# Mutating a nanobody against a bacterial four-helix bundle protein

Target sequence: MRDKPHTKGVNLPFRFEGLEIWQRAREFSAKIHDMTTKFPRQELYALTDQINRASDAVALLIAEGSGLQTDALFSHRLGLAVGEVFEVVSGSFLAHDRKYITAEQQAEIYEWGDALARKINAFRKTLK

Starting nanobody sequence: QVQLQESGGGSVQAGGSLRLSCVASGSSSTFFLMDWYRQAPGKQRELVAGILDHGRPAYGDFVKGRFTISRDNAKNTVYLQMDSLKPEDTAVYYCAALEVLPGSLLESYWGHGTQVTVSS

Backbone model:
Amino acid sequence: MRDKPHTKGVNLPFRFEGLEIWQRAREFSAKIHDMTTKFPRQELYALTDQINRASDAVALLIAEGSGLQTDALFSHRLGLAVGEVFEVVSGSFLAHDRKYITAEQQAEIYEWGDALARKINAFRKTLK
Amino acid sequence: QVQLQESGGGSVQAGGSLRLSCVASGSSSTFFLMDWYRQAPGKQRELVAGILDHGRPAYGDFVKGRFTISRDNAKNTVYLQMDSLKPEDTAVYYCAALEVLPGSLLESYWGHGTQVTVSS
Repeated sequence: MRDKPHTKGVNLPFRFEGLEIWQRAREFSAKIHDMTTKFPRQELYALTDQINRASDAVALLIAEGSGLQTDALFSHRLGLAVGEVFEVVSGSFLAHDRKYITAEQQAEIYEWGDALARKINAFRKTLK
Repeated sequence: QVQLQESGGGSVQAGGSLRLSCVASGSSSTFFLMDWYRQAPGKQRELVAGILDHGRPAYGDFVKGRFTISRDNAKNTVYLQMDSLKPEDTAVYYCAALEVLPGSLLESYWGHGTQVTVSS
């Protein structure tokens, strides 16, 4: 259990900082943003925006959900987060179809998204 | 500044339908997430449904396909279509919105609620 708030100069971590699913979502978002920097400018407000927004939403929903008062509310946010993971994966197929990424890159996104969604759902099952 | 106003509540008999609306004013930006909550007397507030800015919805388990959430971003409005209503749906229904502000700050807003009463 953490010490009482008399710790000089020490910032106590938010609950979500200790969650593996949040750390994985951060990494997922960073990788997606890096990948989309190579998309043509014509996609800036189309596919690039859609994929980047969805990837960011995963981490944001986990963080916000972890601060809610009940496990049921947290679980609801995690359900939304899984949907956003699926949107990123779906977008990676479109990106591959349009030749913006290689088959290897698309397979990597698929693998990361599948693993992340499974971890979120497994964590979700621990909530009442 | 930001204000949420619910409407569409009222009394219906079991099996009936109601459509709730919530209009947000005081912000020109699209809200990241809009929710409906409900609270019956003596019970904890519970999430009914939520919908992200791009339209992905999620529902509380008790909904079981009876309710549909939707939103109109141009009007800053969220809707809850409630079908096959049961007496246990009787509650005050609250609208809530989550805004992402500059610096990735999250700000939440709540409406004052609208009464839904379902009689047998």

The site lies on the target's helices. It combines nonpolar residues (Ala57, Leu60, Leu61, Leu73, Leu80) with acidic ones (Glu64, Glu84, Glu87), along with Arg53, His76 and Arg77. Numbering runs sequentially along each chain and follows no antibody scheme. All structures and effects described here are computed, not measured by experiment.

## Step 1: threonine in place of Gly50, methionine in place of Leu106

With these two mutations, predicted binding improves greatly over the starting design. In the binder's CDR2, Gly50 only grazes target His76, whereas threonine hydrogen-bonds to target His76 and Arg77 and packs against His76 and Leu80. In CDR3, methionine rests on target Glu64, as leucine did. The new contacts suggest a role for threonine, but the two effects cannot be separated. Both mutations are carried forward.

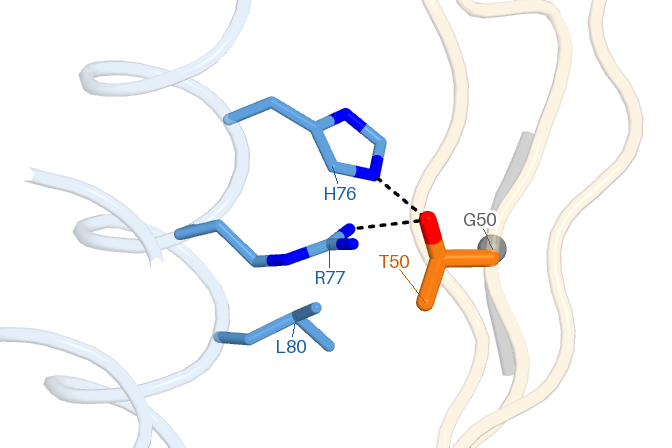
Threonine in place of Gly50 beside target His76, Arg77 and Leu80, with the old side chain gray, the new one orange and target residues blue. Here and below, any dashes link polar atoms that lie close in one sampled model; the description keeps to bonds found in a majority of the models.

## Step 2: serine in place of Asp35

This variant's affinity is estimated to be far lower than that of the best design so far. Asp35, in CDR1, forms a salt bridge with target Arg77. Serine is shorter and uncharged, and the model no longer places the binder reliably. The charge pair probably serves as an anchor, and Asp35 stays.

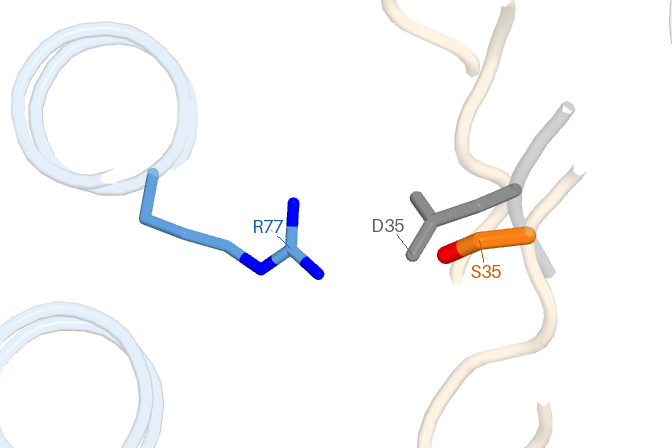
Serine in place of Asp35, with target Arg77.

## Step 3: aspartate in place of Leu52

Carrying this mutation, the binder is predicted to bind far worse than the best design so far. Leu52, in CDR2, nestles against target Leu61, Leu80 and Glu84. No dependable binding arrangement emerges with aspartate, plausibly because it brings negative charge to two leucines and a glutamate.

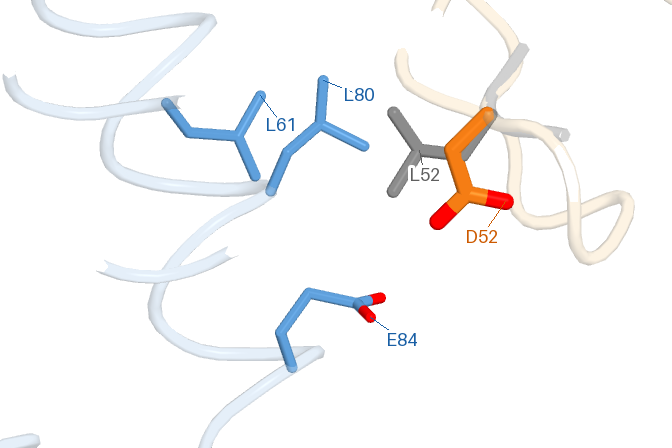
Aspartate in place of Leu52, laid onto the earlier design's pose, with target Leu61, Leu80 and Glu84.

## Step 4: valine in place of Leu52

Relative to the best design so far, valine makes the modelled interaction much weaker. The binder's position again becomes uncertain, although valine is nonpolar. It is shorter than leucine and branches nearer the backbone, so reach and shape seem to matter between target Leu61 and Leu80. Leu52 is retained.

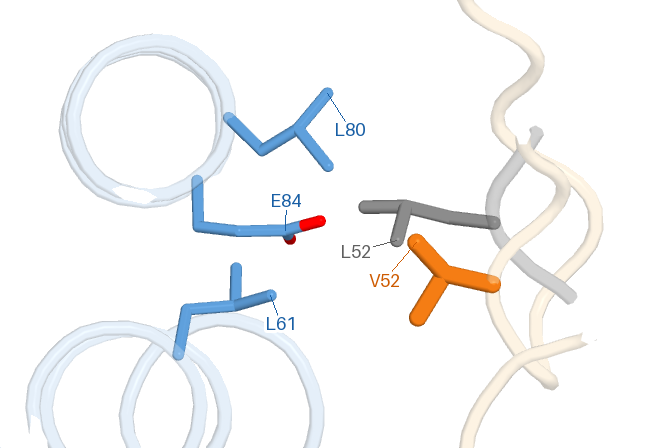
Valine in place of Leu52, with target Leu61, Leu80 and Glu84.

## Step 5: isoleucine in place of Thr50

Upon this mutation, the complex is expected to form far less readily, and no reliable structure emerges. Isoleucine branches as threonine does, but it is larger and lacks the hydroxyl for hydrogen bonds to target His76 and Arg77. Lost bonds, crowding or both could be responsible. Thr50 remains.

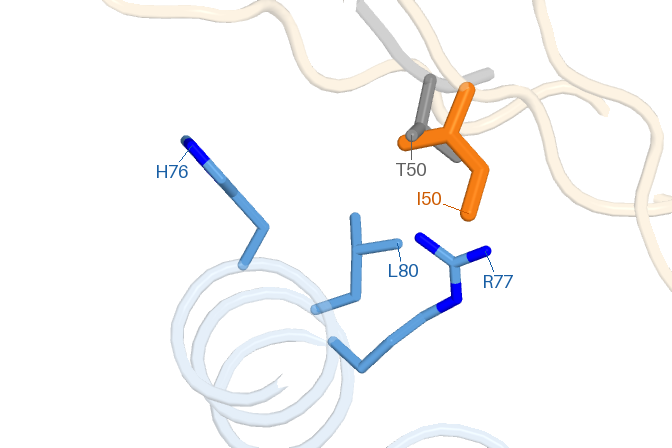
Isoleucine in place of Thr50, with target His76, Arg77 and Leu80.

## Step 6: serine in place of Tyr59

Here predicted binding worsens. The binder's Tyr59 only brushes target His76, and serine makes no lasting contact. Elsewhere in CDR2, Thr50 loses its hydrogen bond to target His76, His54 its bond to target Glu87, and Leu52 its packing on target Leu80. Tyrosine may help by supporting the loop, and it is kept.

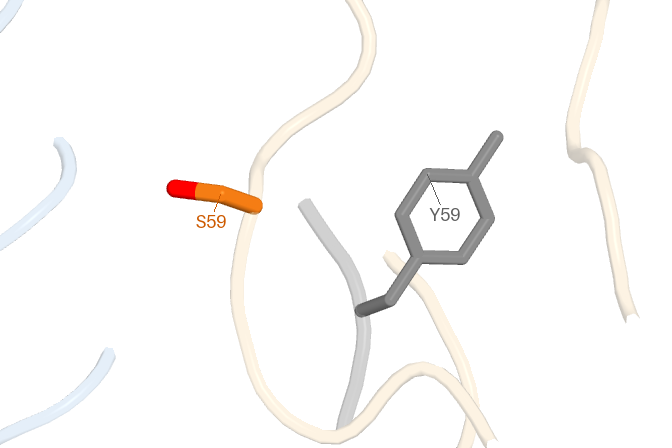
Serine in place of Tyr59, with the old binder laid onto the new pose and no target residue close enough to draw.

## Step 7: aspartate in place of Ala58

The estimated affinity falls below that of the best design so far. Like alanine, aspartate packs against target His76 and Leu80, and its side chain can hydrogen-bond to His76. That bond appears, but binder Thr50 loses its own bond to His76, and binder Leu52 leaves target Leu61. The new bond apparently does not repay these losses, so Ala58 stays.

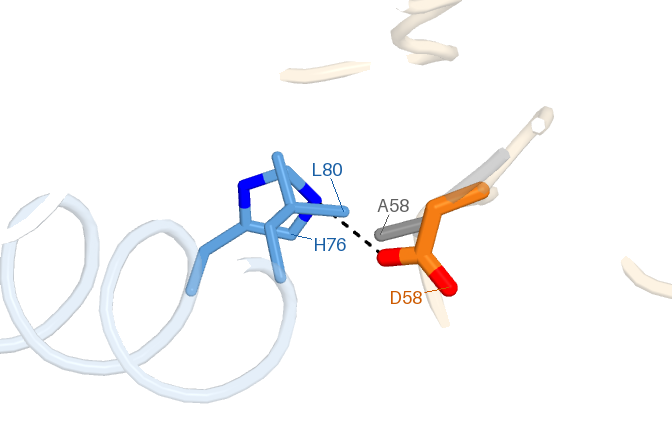
Aspartate in place of Ala58, with target His76 and Leu80.

## Step 8: leucine in place of Arg56

With leucine here, the binder is predicted to bind worse. Arg56, in CDR2, forms salt bridges with target Glu84 and Glu87, packs against Leu80 and Gly83, and hydrogen-bonds to the Gly83 backbone. Leucine holds none of these contacts, and binder Leu52 and His54 also lose contacts with the glutamates. This acidic patch seems to favor a long, positive side chain.

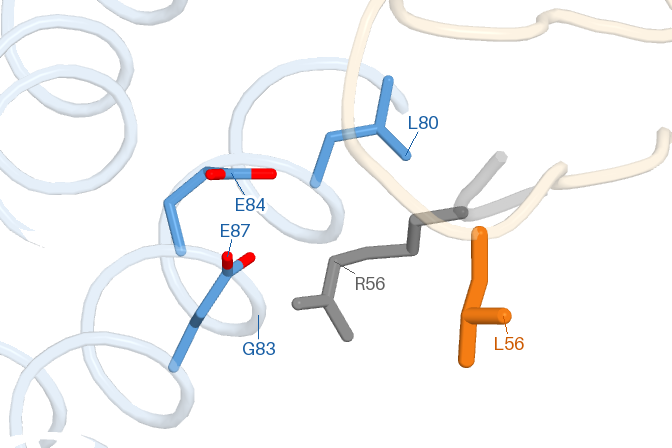
Leucine in place of Arg56, with target Leu80, Gly83, Glu84 and Glu87.

## Step 9: glutamate in place of Arg56

Glutamate makes the computed interaction much weaker than in the best design so far. It finds no stable contact, and packing is also lost at binder Leu47, Thr50 and Leu52. Repulsion from target Glu84 and Glu87 would explain why reversing the charge costs more than removing it. Arg56 is retained.

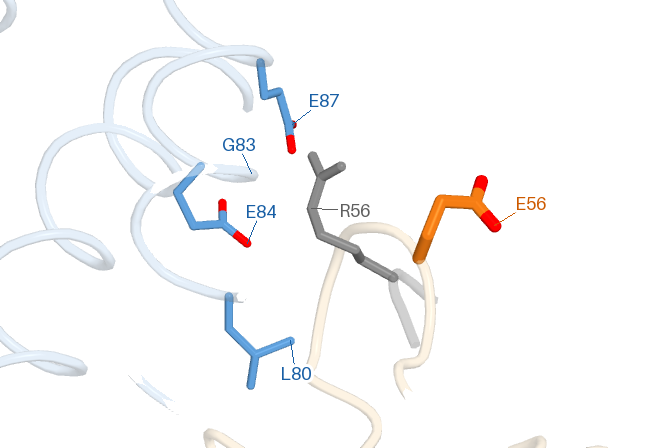
Glutamate in place of Arg56, with target Leu80, Gly83, Glu84 and Glu87.

## Step 10: arginine in place of His54

Upon this mutation, the complex is expected to form more readily. The binder's His54 hydrogen-bonds to target Glu84 and Glu87. Arginine forms salt bridges with both and also packs against target Arg53 and Ala54. These gains apparently outweigh the closeness of its positive charge to that of target Arg53. The variant becomes the best design so far.

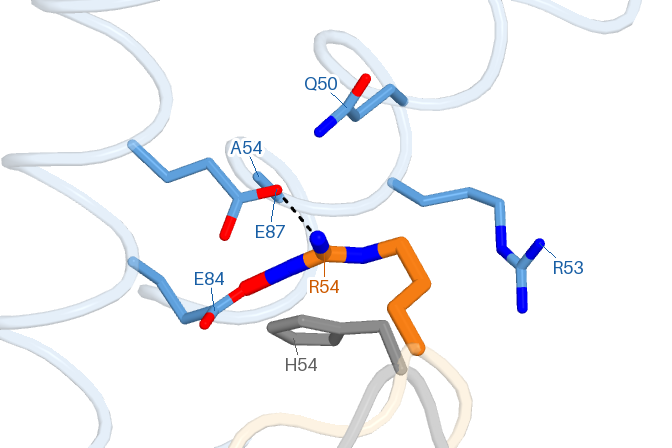
Arginine in place of His54, with target Arg53, Ala54, Glu84 and Glu87.

## Step 11: isoleucine in place of Phe32

Predicted binding worsens sharply. In CDR1, the ring of Phe32 covers target Ala57, Leu60 and Leu61, while isoleucine reaches only Leu60. Binder Leu52 also loses target Leu61, and binder Arg56 loses target Leu80 and the Gly83 backbone. The broad ring likely both covers this nonpolar patch and helps seat CDR2. Phe32 stays.

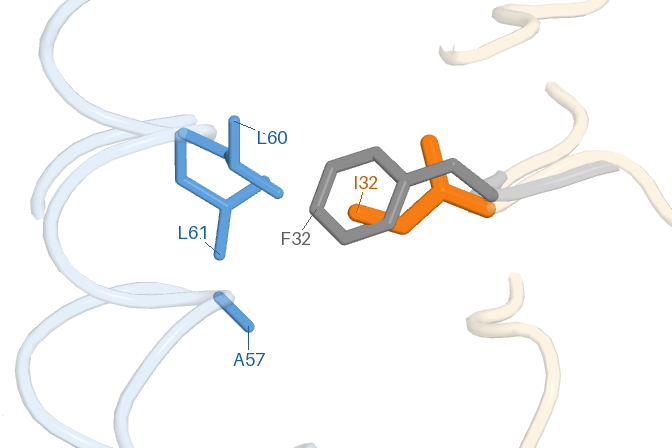
Isoleucine in place of Phe32, with target Ala57, Leu60 and Leu61.

## Step 12: phenylalanine in place of Leu52, serine in place of Arg56

This variant's estimated affinity is far below that of the best design so far, and its placement is uncertain. Phenylalanine may be too bulky between target Leu61 and Leu80, and serine cannot form salt bridges with target Glu84 and Glu87. Either could contribute, and neither is kept.

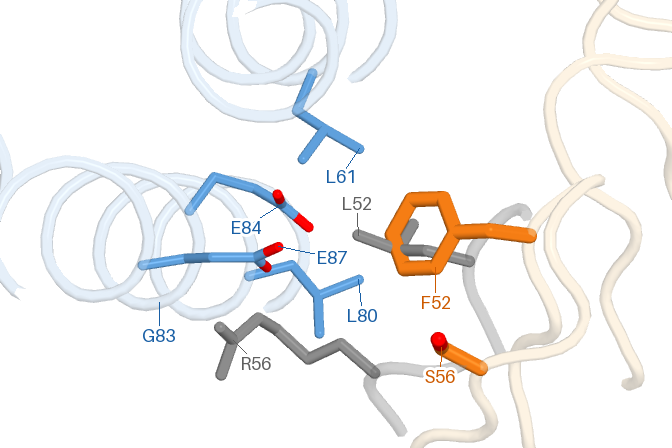
Phenylalanine in place of Leu52 and serine in place of Arg56, with target Leu61, Leu80, Glu84 and Glu87.

## Step 13: arginine in place of Leu52

Carrying this arginine, the binder is predicted to bind far worse, with no trustworthy structure. Although target Glu84 is nearby, a long, charged side chain probably fits poorly against target Leu61 and Leu80. Like the other replacements, it suggests that this spot needs both leucine's shape and its nonpolar character. Leu52 remains.

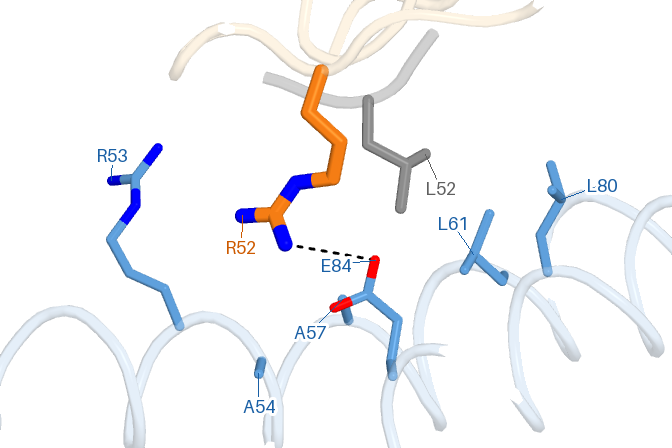
Arginine in place of Leu52, with target Leu61, Leu80 and Glu84.

## Step 14: asparagine in place of both Arg54 and Arg56

Together these mutations make the modelled interaction much weaker. Both asparagines hydrogen-bond to target Glu84 and Glu87, but the salt bridges disappear, as does the arginines' packing on target Arg53, Ala54, Leu80 and Gly83. Short, neutral side chains seem a poor substitute, though each position's share is unknown. Both arginines stay.

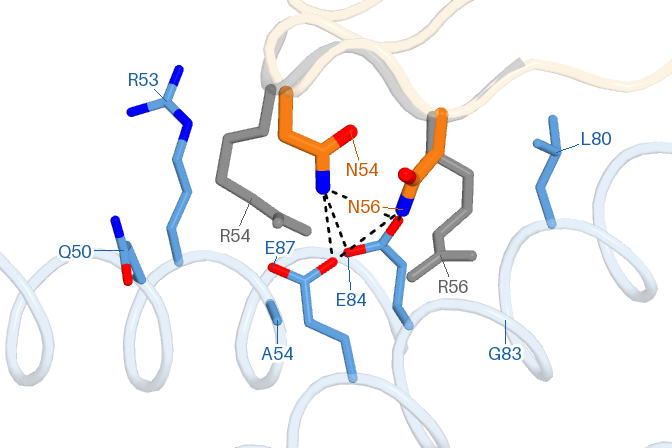
Asparagine in place of Arg54 and Arg56, with target Arg53, Ala54, Leu80, Gly83, Glu84 and Glu87.

## Step 15: aspartate in place of Ala58, leucine in place of Met106

With this pair, the complex is expected to form less readily. Aspartate again hydrogen-bonds to target His76, while binder Thr50 loses that bond and binder Leu52 loses target Leu61. Leucine packs on target Glu64 just as methionine does. The resemblance to step 7 points to aspartate, but leucine's own effect is unresolved. Neither is carried forward.

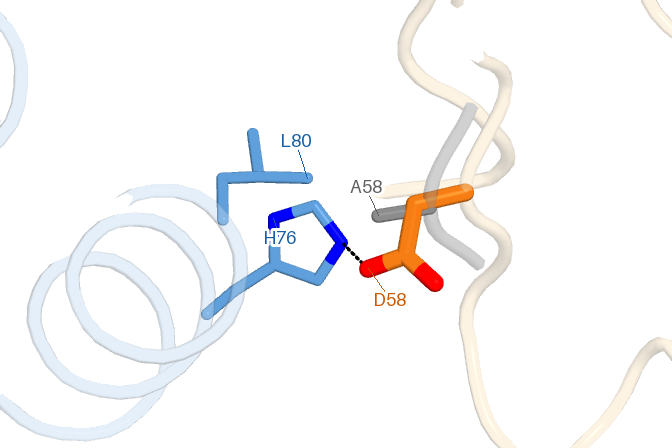
Aspartate in place of Ala58, with target His76 and Leu80.

## Step 16: alanine in place of Pro57

Predicted binding improves over the best design so far. At this CDR2 position, proline and alanine both make only glancing contact with target Leu80, so direct contacts do not explain the gain. Binder Arg54 no longer holds its charge close to target Arg53, perhaps because removing proline's rigid ring lets the loop adjust. Alanine is kept.

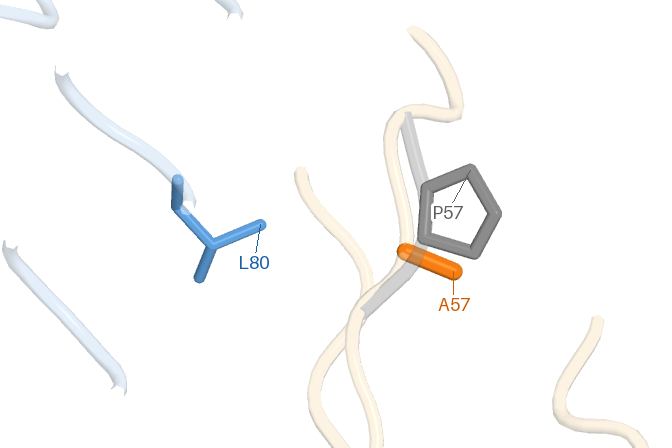
Alanine in place of Pro57, with target Leu80.

## The resulting design

The best design overall carries Thr50, Arg54, Ala57 and Met106. It is predicted to bind far better than the starting nanobody, and its interface is modelled with confidence.

Final sequence: QVQLQESGGGSVQAGGSLRLSCVASGSSSTFFLMDWYRQAPGKQRELVATILDRGRAAYGDFVKGRFTISRDNAKNTVYLQMDSLKPEDTAVYYCAALEVLPGSLMESYWGHGTQVTVSS

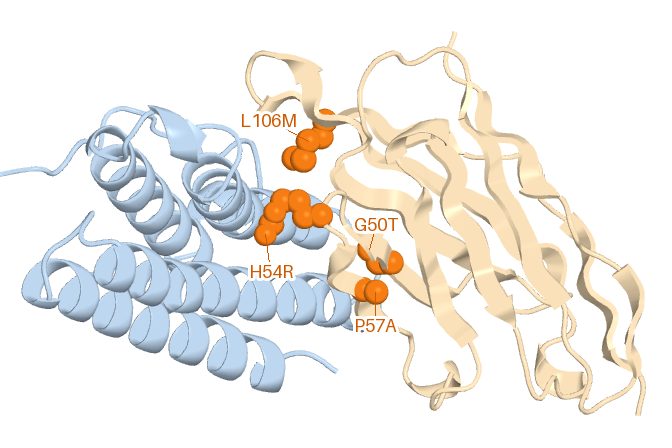
The whole final complex, with the target pale blue, the binder pale orange and side chains that differ from the start as orange spheres.

## What this target wants from a binder

The predictions favor closely fitted nonpolar side chains: binder Phe32 over target Ala57, Leu60 and Leu61, and binder Leu52 between target Leu61 and Leu80. Around them, they favor complementary charges, with binder Asp35 facing target Arg77, and binder Arg54 and Arg56 facing target Glu84 and Glu87. Binder Asp53 also pairs with target Arg53 in the final model, though it was never varied.

Near target His76, the preference is for a small hydrogen-bonding threonine at binder position 50 and alanine at 58. Binder Ala57 and Tyr59 appear to help indirectly, while methionine's advantage at 106 is unproven.

The predictions argue against shrinking the binder's Phe32, changing the shape or charge of Leu52, enlarging Thr50 into a nonpolar residue, removing the salt bridges, or putting an acidic side chain at binder position 56 or 58.